# Stepwise substitutions in an antibody Fv against the resolvase TnpR

The target is the resolvase TnpR of transposon Tn2501, from Pseudomonadota.

Target sequence: MSRAFLYARVSTVEQTAENQIAEAKAAGFAIRPNRIITETISGSVAARQRPEFRRLLDRLEDGDVLVVTKLDRLGRSALDVRATVDALASLGVRLHCLALGGVDLTSWTPALTL

Starting Fv, numbered sequentially along each chain: VH: EVQLVESGGGLVQPGGSLRLSCAASGFTFSDHAMNWVRQAPGKGLEWVGDILSKDKVGTTHYAESVKGRFTISRDDSKNSLYLQMNSLKTEDTAVYYCARVVEELYDGDGEALYFDPWGQGTTVTVSS VL: DIVMTQTPLSLSVTPGQPASISCKSSQSLEFSKDRYLLNWVLQKPGQSPQRLIYEASNRASGVPDRFSGSGSGTDFTLKISRVEAEDVGVYYCMQNLMGPTFGQGTKLEIK

Co-folded model of the target and the binder:
Amino acid sequence: MSRAFLYARVSTVEQTAENQIAEAKAAGFAIRPNRIITETISGSVAARQRPEFRRLLDRLEDGDVLVVTKLDRLGRSALDVRATVDALASLGVRLHCLALGGVDLTSWTPALTL
Amino acid sequence: EVQLVESGGGLVQPGGSLRLSCAASGFTFSDHAMNWVRQAPGKGLEWVGDILSKDKVGTTHYAESVKGRFTISRDDSKNSLYLQMNSLKTEDTAVYYCARVVEELYDGDGEALYFDPWGQGTTVTVSS
Amino acid sequence: DIVMTQTPLSLSVTPGQPASISCKSSQSLEFSKDRYLLNWVLQKPGQSPQRLIYEASNRASGVPDRFSGSGSGTDFTLKISRVEAEDVGVYYCMQNLMGPTFGQGTKLEIK
Repeated sequence: MSRAFLYARVSTVEQTAENQIAEAKAAGFAIRPNRIITETISGSVAARQRPEFRRLLDRLEDGDVLVVTKLDRLGRSALDVRATVDALASLGVRLHCLALGGVDLTSWTPALTL
Repeated sequence: EVQLVESGGGLVQPGGSLRLSCAASGFTFSDHAMNWVRQAPGKGLEWVGDILSKDKVGTTHYAESVKGRFTISRDDSKNSLYLQMNSLKTEDTAVYYCARVVEELYDGDGEALYFDPWGQGTTVTVSS
Repeated sequence: DIVMTQTPLSLSVTPGQPASISCKSSQSLEFSKDRYLLNWVLQKPGQSPQRLIYEASNRASGVPDRFSGSGSGTDFTLKISRVEAEDVGVYYCMQNLMGPTFGQGTKLEIK
């Protein structure tokens, strides 16, 4: 029923993308390979400026699940992350951040909870 | 000189409404997220809510204690931030501050976020 | 909500002596590797709050170097190496990871 996606951002060193995939699997998310979105880009680039993340946003639909390992995958700053979470919530997408215990994030207050 | 000046505070009965304003000057207001923070008499600081800049869709977020009763808005053409407070309770009695969110680059690879400046505050008293 | 807990809630310090304030969060404040969204704010008597420390350890512009912040995860500390009279006020830690929340405040007084 629900489609699950993983967004895995890494810097110019590729060694952490497979760790992010492994973390998602260890947390119990069964994500098809074609729904694992990787991007090599600096974390200082705003989320809306990241080409693969923008393509992912266009692909996501109401009822989809997005998984990230840490908040910095969703933006370069807390404000950028809040804007990203708002955009996902407006699409009806459920967001899980593994560093925060994998809880679904849909409401700002706290910005990262239902 | 960067300034924030709150106004609109006063005495109001429980269940009443009040609208606070924050006039900004000395910076490009439309580029910044803005916050409301309150401080009850003799107590600590409590975040009330924020509104993001237009380039981040201008979305608002609220503390659970005020959600559904308070509405934050902004008018970038007037460099003004607003807090509409409805269904006021005695526990809403406080000094209300507006605060600008600043993004500052530092050595390393990121932007820092902090509140600067804060306004001088406006007092809201909710009592029978 | 992320609960922020400060200790002590008040300090009385002889001028020139060090001071230390602890802040603990109910969950990790890690945004990215080695970046923690923990701020320290000072409210001097009769004044509005003002910035002090951001991202746990970085002094905001104009803050004297006698102020230092440290910590990681859920445990953070603000230190003043030599307290001066103008340091009197209430110090708050604040998380900015998920909808800002403040500690209870620590009142610093001069003996």

Every structure and binding effect described here is a computational prediction, not a measurement.

## Step 1: VH D50E

The predicted effect of VH D50E, in CDR-H2, is neutral, so the starting design remains the incumbent, the best design so far. Both acids form a salt bridge with target R82. The longer glutamate also rests against this arginine, and VL N96 gains hydrogen bonds to it, but VH A33 loses contact with target L79. These changes may offset one another.

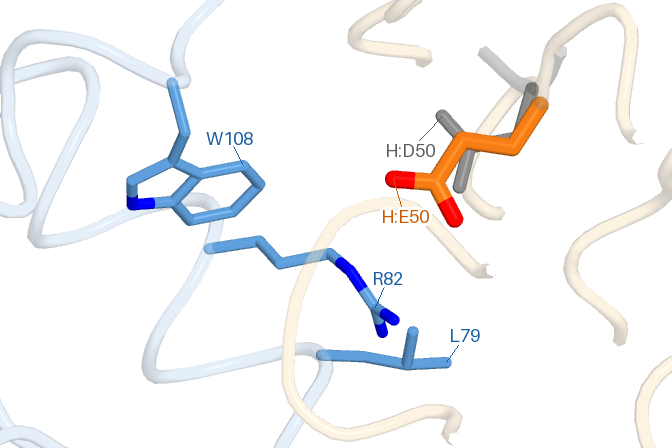
VH D50E near target L79, R82 and W108, with the old side chain in gray, the new one in orange and target residues in blue. The close-ups each come from a single predicted structure, whose polar contacts are dashed; a bond that most other predictions lack is treated as absent in the text.

## Step 2: VH E103L

In CDR-H3, VH E103L has a neutral predicted effect and is set aside. The glutamate only grazes target R76, S77 and L79. Leucine settles against L79, and VH E111 gains a backbone hydrogen bond with target R76. Pairing two leucines is chemically reasonable, but an added contact need not improve a design.

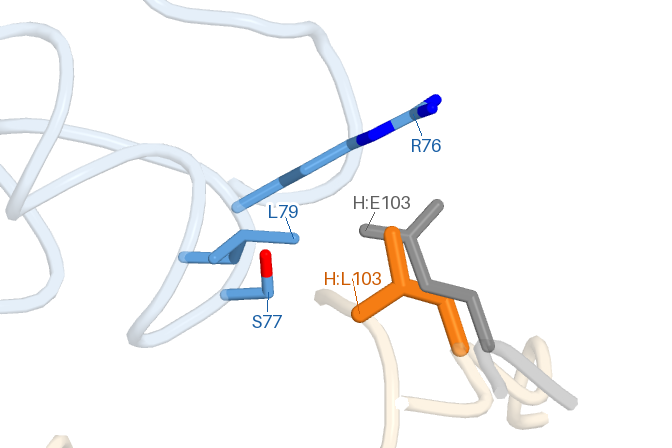
VH E103L beside target R76, S77 and L79.

## Step 3: VH L113D

VH L113D, also in CDR-H3, has a large positive predicted effect and gives a new incumbent. Leucine lies against target A78 and L79. Aspartate still touches A78 and now hydrogen bonds to the backbone of both residues. They sit at the start of a helix, where exposed amide groups welcome a negative charge, which probably explains the gain.

Hydrogen bonds also appear elsewhere and may contribute: VH D109 with target S11, VH E111 with the backbone of target R76, and VL Q27 with the backbone of target L100.

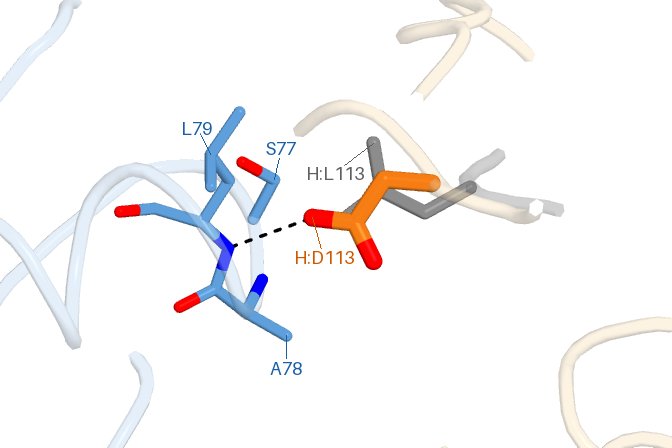
VH L113D beside target S77, A78 and L79.

## Step 4: VL E30V

For VL E30V, in CDR-L1, the predicted effect is positive, and the substitution is carried forward. Glutamate's salt bridge with target K70 gives way to a nonpolar contact between valine and target A99. Exposed salt bridges often contribute little because water competes for both charges, so covering the alanine may be worth more. The gain comes even though VH D109 loses its bond to target S11 and VH D113 no longer presses against target A78.

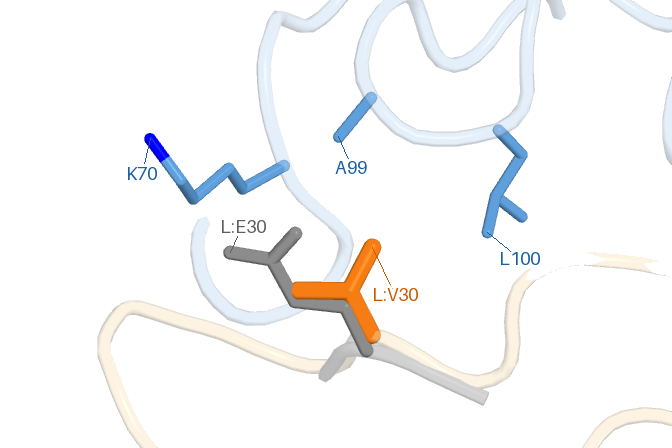
VL E30V with target K70, A99 and L100.

## Step 5: VH E103R

The predicted effect of VH E103R is negative, and the incumbent stands. In the incumbent, this CDR-H3 glutamate leans on target L79. Arginine gives up that contact and brings a positive charge close to target R76. Repulsion is a likely cause, although VH H61 also loses a hydrogen bond to target R82.

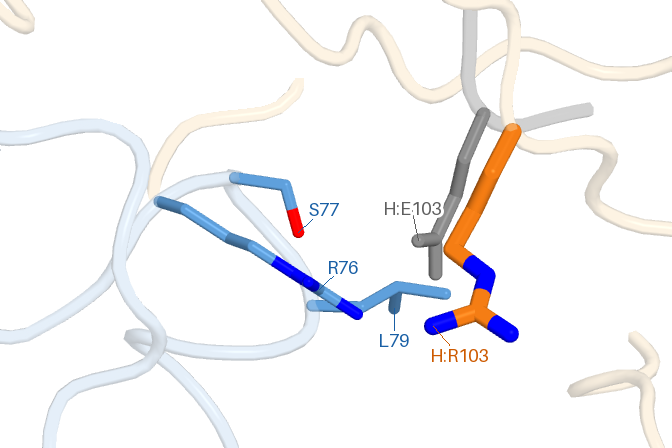
VH E103R near target R76, S77 and L79.

## Step 6: VL M98L

VL M98L, in CDR-L3, is neutral in its predicted effect, so methionine stays. It reaches across target R82, V85, W108 and T109, whereas leucine touches target L105 and W108. Either hydrophobic side chain seems adequate, perhaps because both meet the tryptophan.

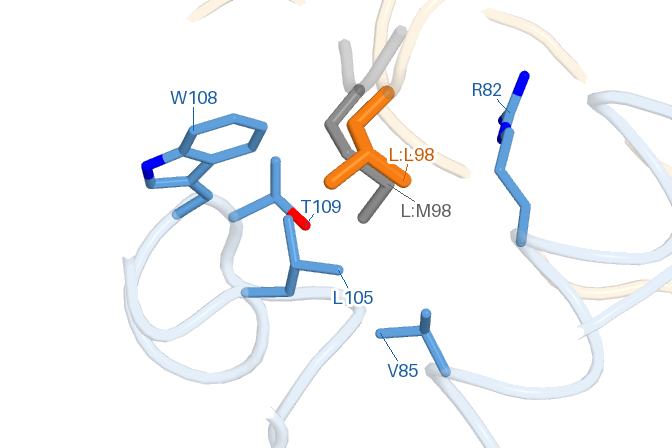
VL M98L among target R82, V85, L105, W108 and T109.

## Step 7: VL F31L

With VL F31L, in CDR-L1, the predicted effect is strongly negative, and phenylalanine is retained. Its side chain spreads over target L71, D72, R76, S77 and V81. Leucine preserves the packing and backbone hydrogen bonds with L71 and D72 but loses R76, S77 and V81. Since the backbone pairing survives, the penalty probably comes from leaving unfilled the space that the broad aromatic ring occupies.

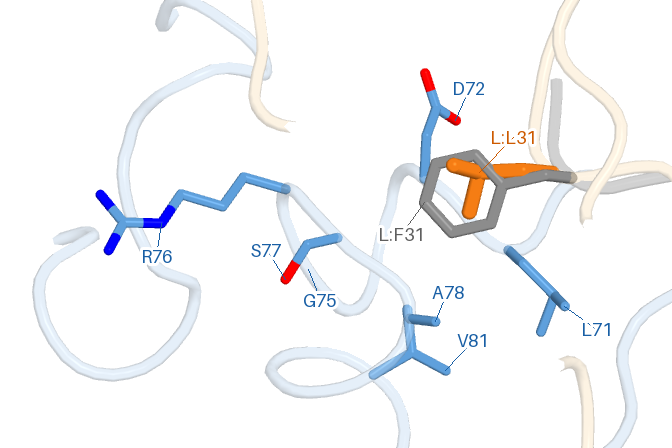
VL F31L among target L71, D72, R76, S77 and V81.

## Step 8: VL Q27L

A neutral predicted effect follows from VL Q27L in CDR-L1, leaving the incumbent unchanged. Glutamine hydrogen bonds to the backbone of target L100 and rests on target W108. Leucine cannot make that bond, but it keeps W108 and adds target V103, while VL I2 also meets W108. Nonpolar contact appears to compensate for the missing polar one.

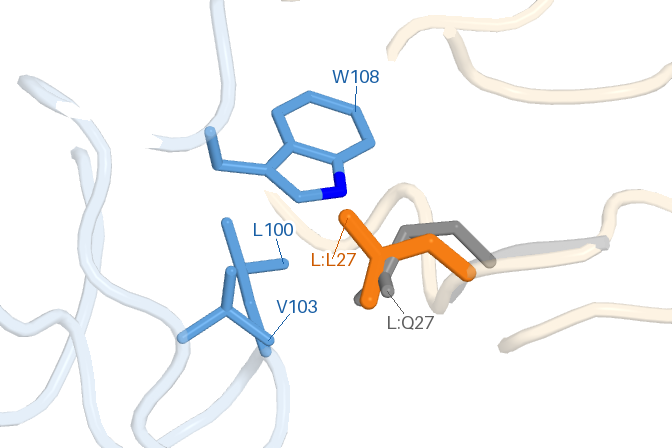
VL Q27L with target L100, V103 and W108.

## Step 9: VH L52K

In CDR-H2, VH L52K has a negative predicted effect and is dropped. Leucine sits against A83 on the target helix, while lysine only skims L79, R82, A83 and D86. VH K56 also loses contact with target L79, and VH H61 its hydrogen bond to target R82. A flexible, charged side chain seems a poor cover for this small nonpolar patch.

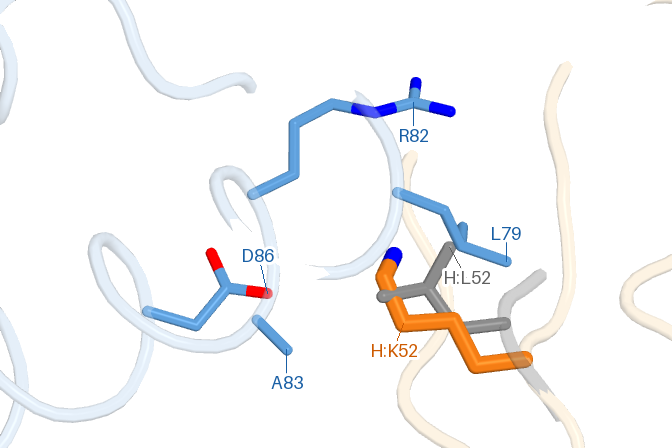
VH L52K facing target L79, R82, A83 and D86.

## Step 10: VL K33D

The charge reversal VL K33D, in CDR-L1, has a neutral predicted effect and is not kept. Lysine makes only marginal contact with target K70, and aspartate forms a salt bridge with it. Together with step 4, this suggests that pairing a charge with K70 is worth little.

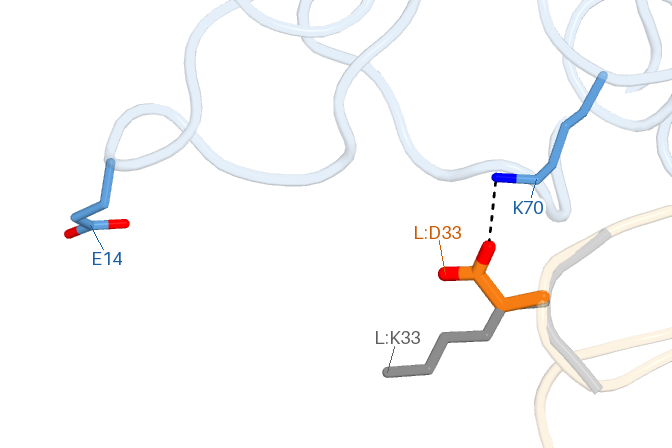
VL K33D near target E14 and K70.

## Step 11: VH E103V

For VH E103V the predicted effect is negative, so glutamate remains in CDR-H3. Its contact with target L79 disappears, and valine finds no lasting partner, although VH D113 gains a hydrogen bond to target S77. The lost contact may matter, or valine's branching near the backbone may disturb the loop; the contacts alone do not decide.

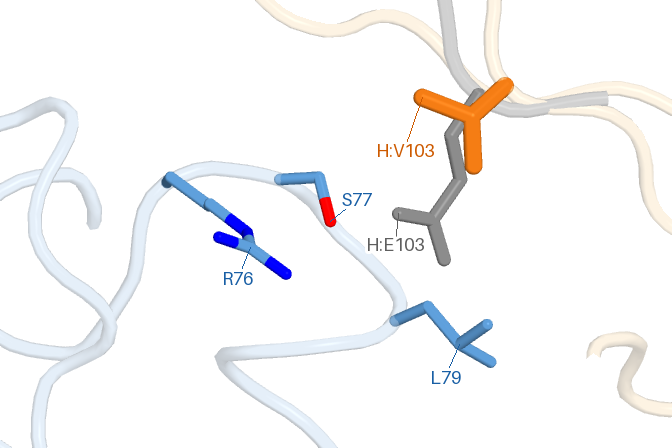
VH E103V alongside target R76, S77 and L79.

## Step 12: VL Q27Y

VL Q27Y leaves the incumbent in place, as its predicted effect is negative. Tyrosine retains glutamine's hydrogen bond to the backbone of target L100 and lies against L100 and V103, but loses target W108. Glutamine and the tolerated leucine both touch W108, so that contact may matter more to this CDR-L1 position than the hydrogen bond does.

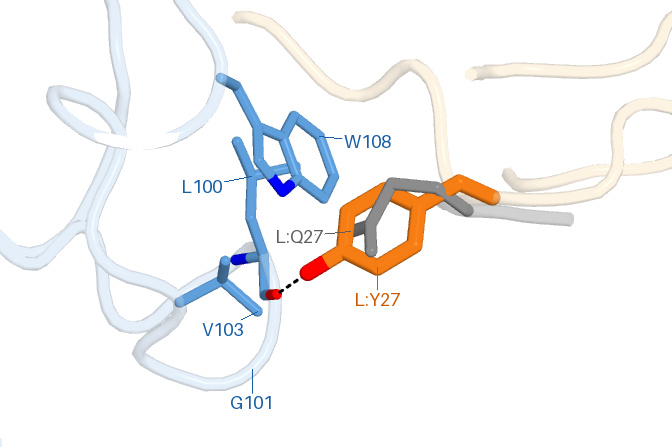
VL Q27Y with target L100, G101, V103 and W108.

## Step 13: VH E111Y

The predicted effect of VH E111Y, in CDR-H3, is positive, and this variant becomes the incumbent. Glutamate engages target R76 through packing, a salt bridge and a backbone hydrogen bond. Tyrosine gives up only the salt bridge and extends to target S44. Its flat ring plausibly offers these loop residues a broader surface to rest on.

Nearby, VH E103 gains a hydrogen bond to target S77, VH D109 gains one to the backbone of target G43, and VH D113 again nestles against target A78. Some of the benefit may therefore come from better seating of the whole loop.

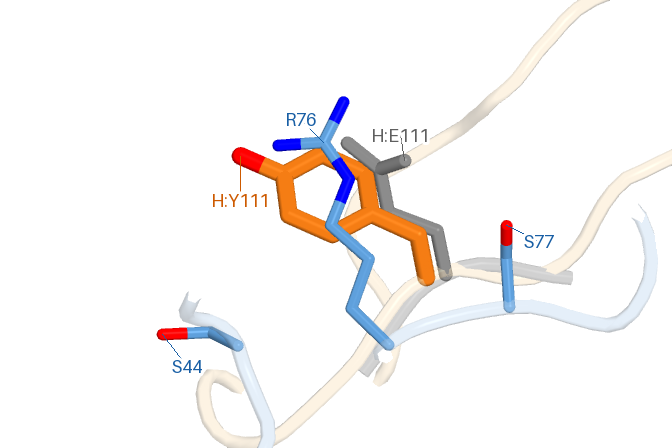
VH E111Y beside target S44, R76 and S77.

## Step 14: VL L97V

Shortening a CDR-L3 side chain with VL L97V has a neutral predicted effect, and leucine stays. Leucine contacts target L71, L100 and W108, whereas valine merely brushes L71, R82 and L100. A new hydrogen bond between VH T60 and target T113 might compensate, but the contacts do not clearly explain the tolerance.

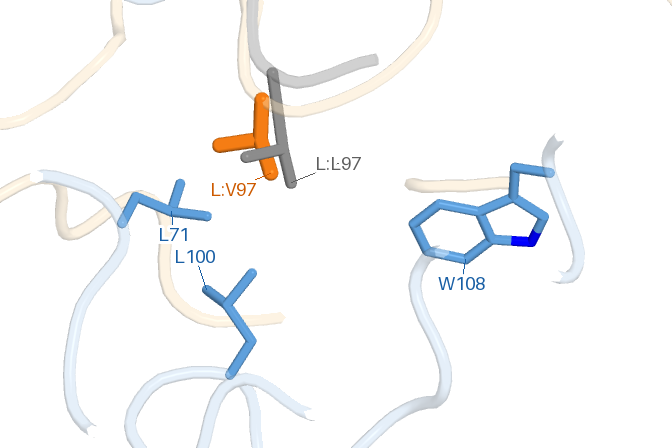
VL L97V near target L71, L100 and W108.

## Step 15: VH T59S

For VH T59S, in CDR-H2, the predicted effect is neutral and the incumbent holds. Threonine and serine each hydrogen bond to D86 on the target helix. Their shared hydroxyl appears sufficient, with threonine's methyl group adding little.

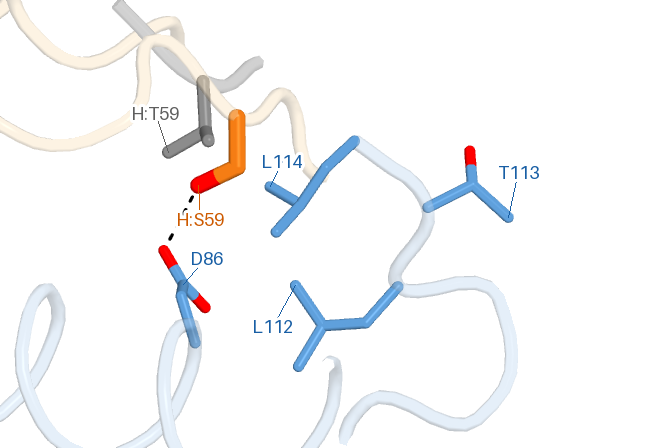
VH T59S with target D86, L112, T113 and L114.

## Step 16: VH E103S

VH E103S has a neutral predicted effect and is not adopted. In the current incumbent, glutamate forms a salt bridge with target R76, hydrogen bonds to S77 and touches L79. Serine scarcely reaches S77, but VH D113 picks up contacts with target S77 and L79 while easing off A78, and VH T59 packs against target D86.

These shifts may make up the difference. Because serine is tolerated without touching L79, losing that contact is unlikely to be the whole explanation for valine in step 11, though the incumbents differ.

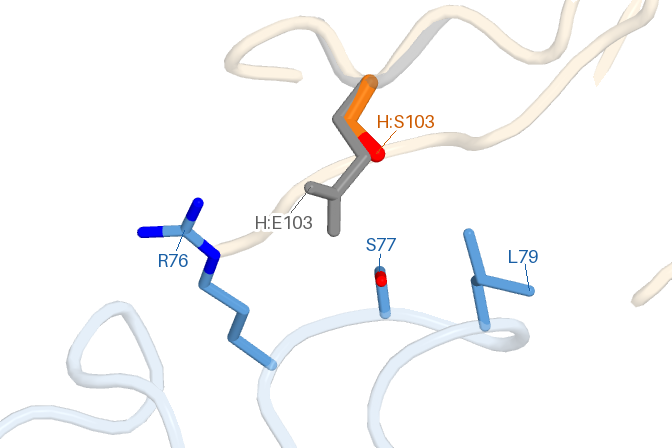
VH E103S next to target R76, S77 and L79.

## Step 17: VH Y111D

The predicted effect of VH Y111D is negative, so tyrosine is retained. Aspartate keeps the backbone hydrogen bond with target R76 and adds a salt bridge, but loses the ring's packing against target S44 and R76. Meanwhile VH E103 loses its own salt bridge to R76, and VH D109 its hydrogen bonds to target S42 and G43. Both acids tried at this position fare worse than tyrosine, suggesting that surface coverage counts for more here than charge.

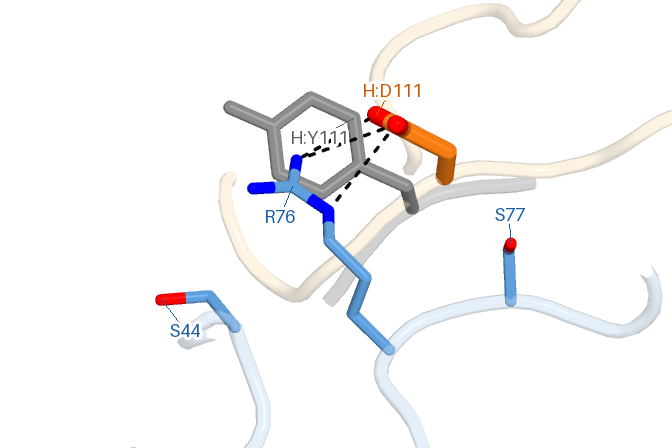
VH Y111D beside target S44, R76 and S77.

## The final design: VH E111Y + VH L113D + VL E30V

The incumbent from step 13 is the best design overall. Relative to the start, its three substitutions together have a large positive predicted effect, and its interface is modelled with confidence.

Final sequence: VH: EVQLVESGGGLVQPGGSLRLSCAASGFTFSDHAMNWVRQAPGKGLEWVGDILSKDKVGTTHYAESVKGRFTISRDDSKNSLYLQMNSLKTEDTAVYYCARVVEELYDGDGYADYFDPWGQGTTVTVSS VL: DIVMTQTPLSLSVTPGQPASISCKSSQSLVFSKDRYLLNWVLQKPGQSPQRLIYEASNRASGVPDRFSGSGSGTDFTLKISRVEAEDVGVYYCMQNLMGPTFGQGTKLEIK

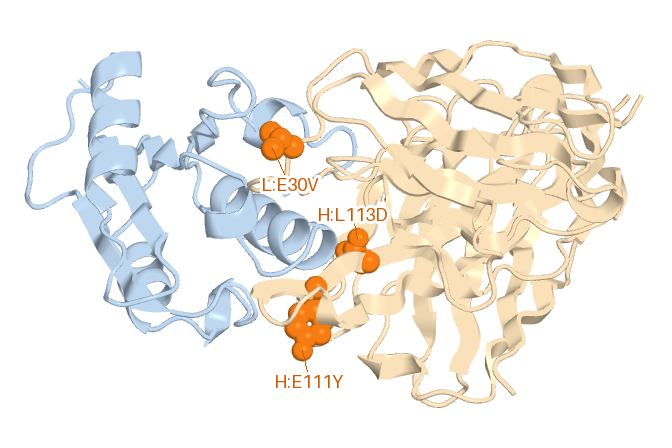
The final complex, with the target in pale blue, the binder in pale orange and the side chains that differ from the start as orange spheres.

## What this target wants from a binder

The predictions favor a binder that surrounds the start of the target helix at A78 and L79 and the loop leading into it. The strongest preferences are for aspartate at VH 113, accepting hydrogen bonds from the helix backbone, and phenylalanine at VL 31, spanning target L71, D72, S77 and V81. They also favor tyrosine at VH 111 against target S44 and R76, valine at VL 30 against target A99, and leucine at VH 52 against target A83.

Other positions allow some latitude in the models: either acid at VH 50 for target R82, either small hydroxyl residue at VH 59 for target D86, and leucine or valine at VL 97. Target W108 accepts methionine or leucine at VL 98 and glutamine or leucine at VL 27.

The predictions argue against trading the VL 31 ring for leucine, and against lysine at VH 52, arginine or valine at VH 103, an acid at VH 111 and tyrosine at VL 27. Salt bridges to target K70 or R76 bring little predicted benefit by themselves; close packing and hydrogen bonds to the exposed helix backbone appear to count for more.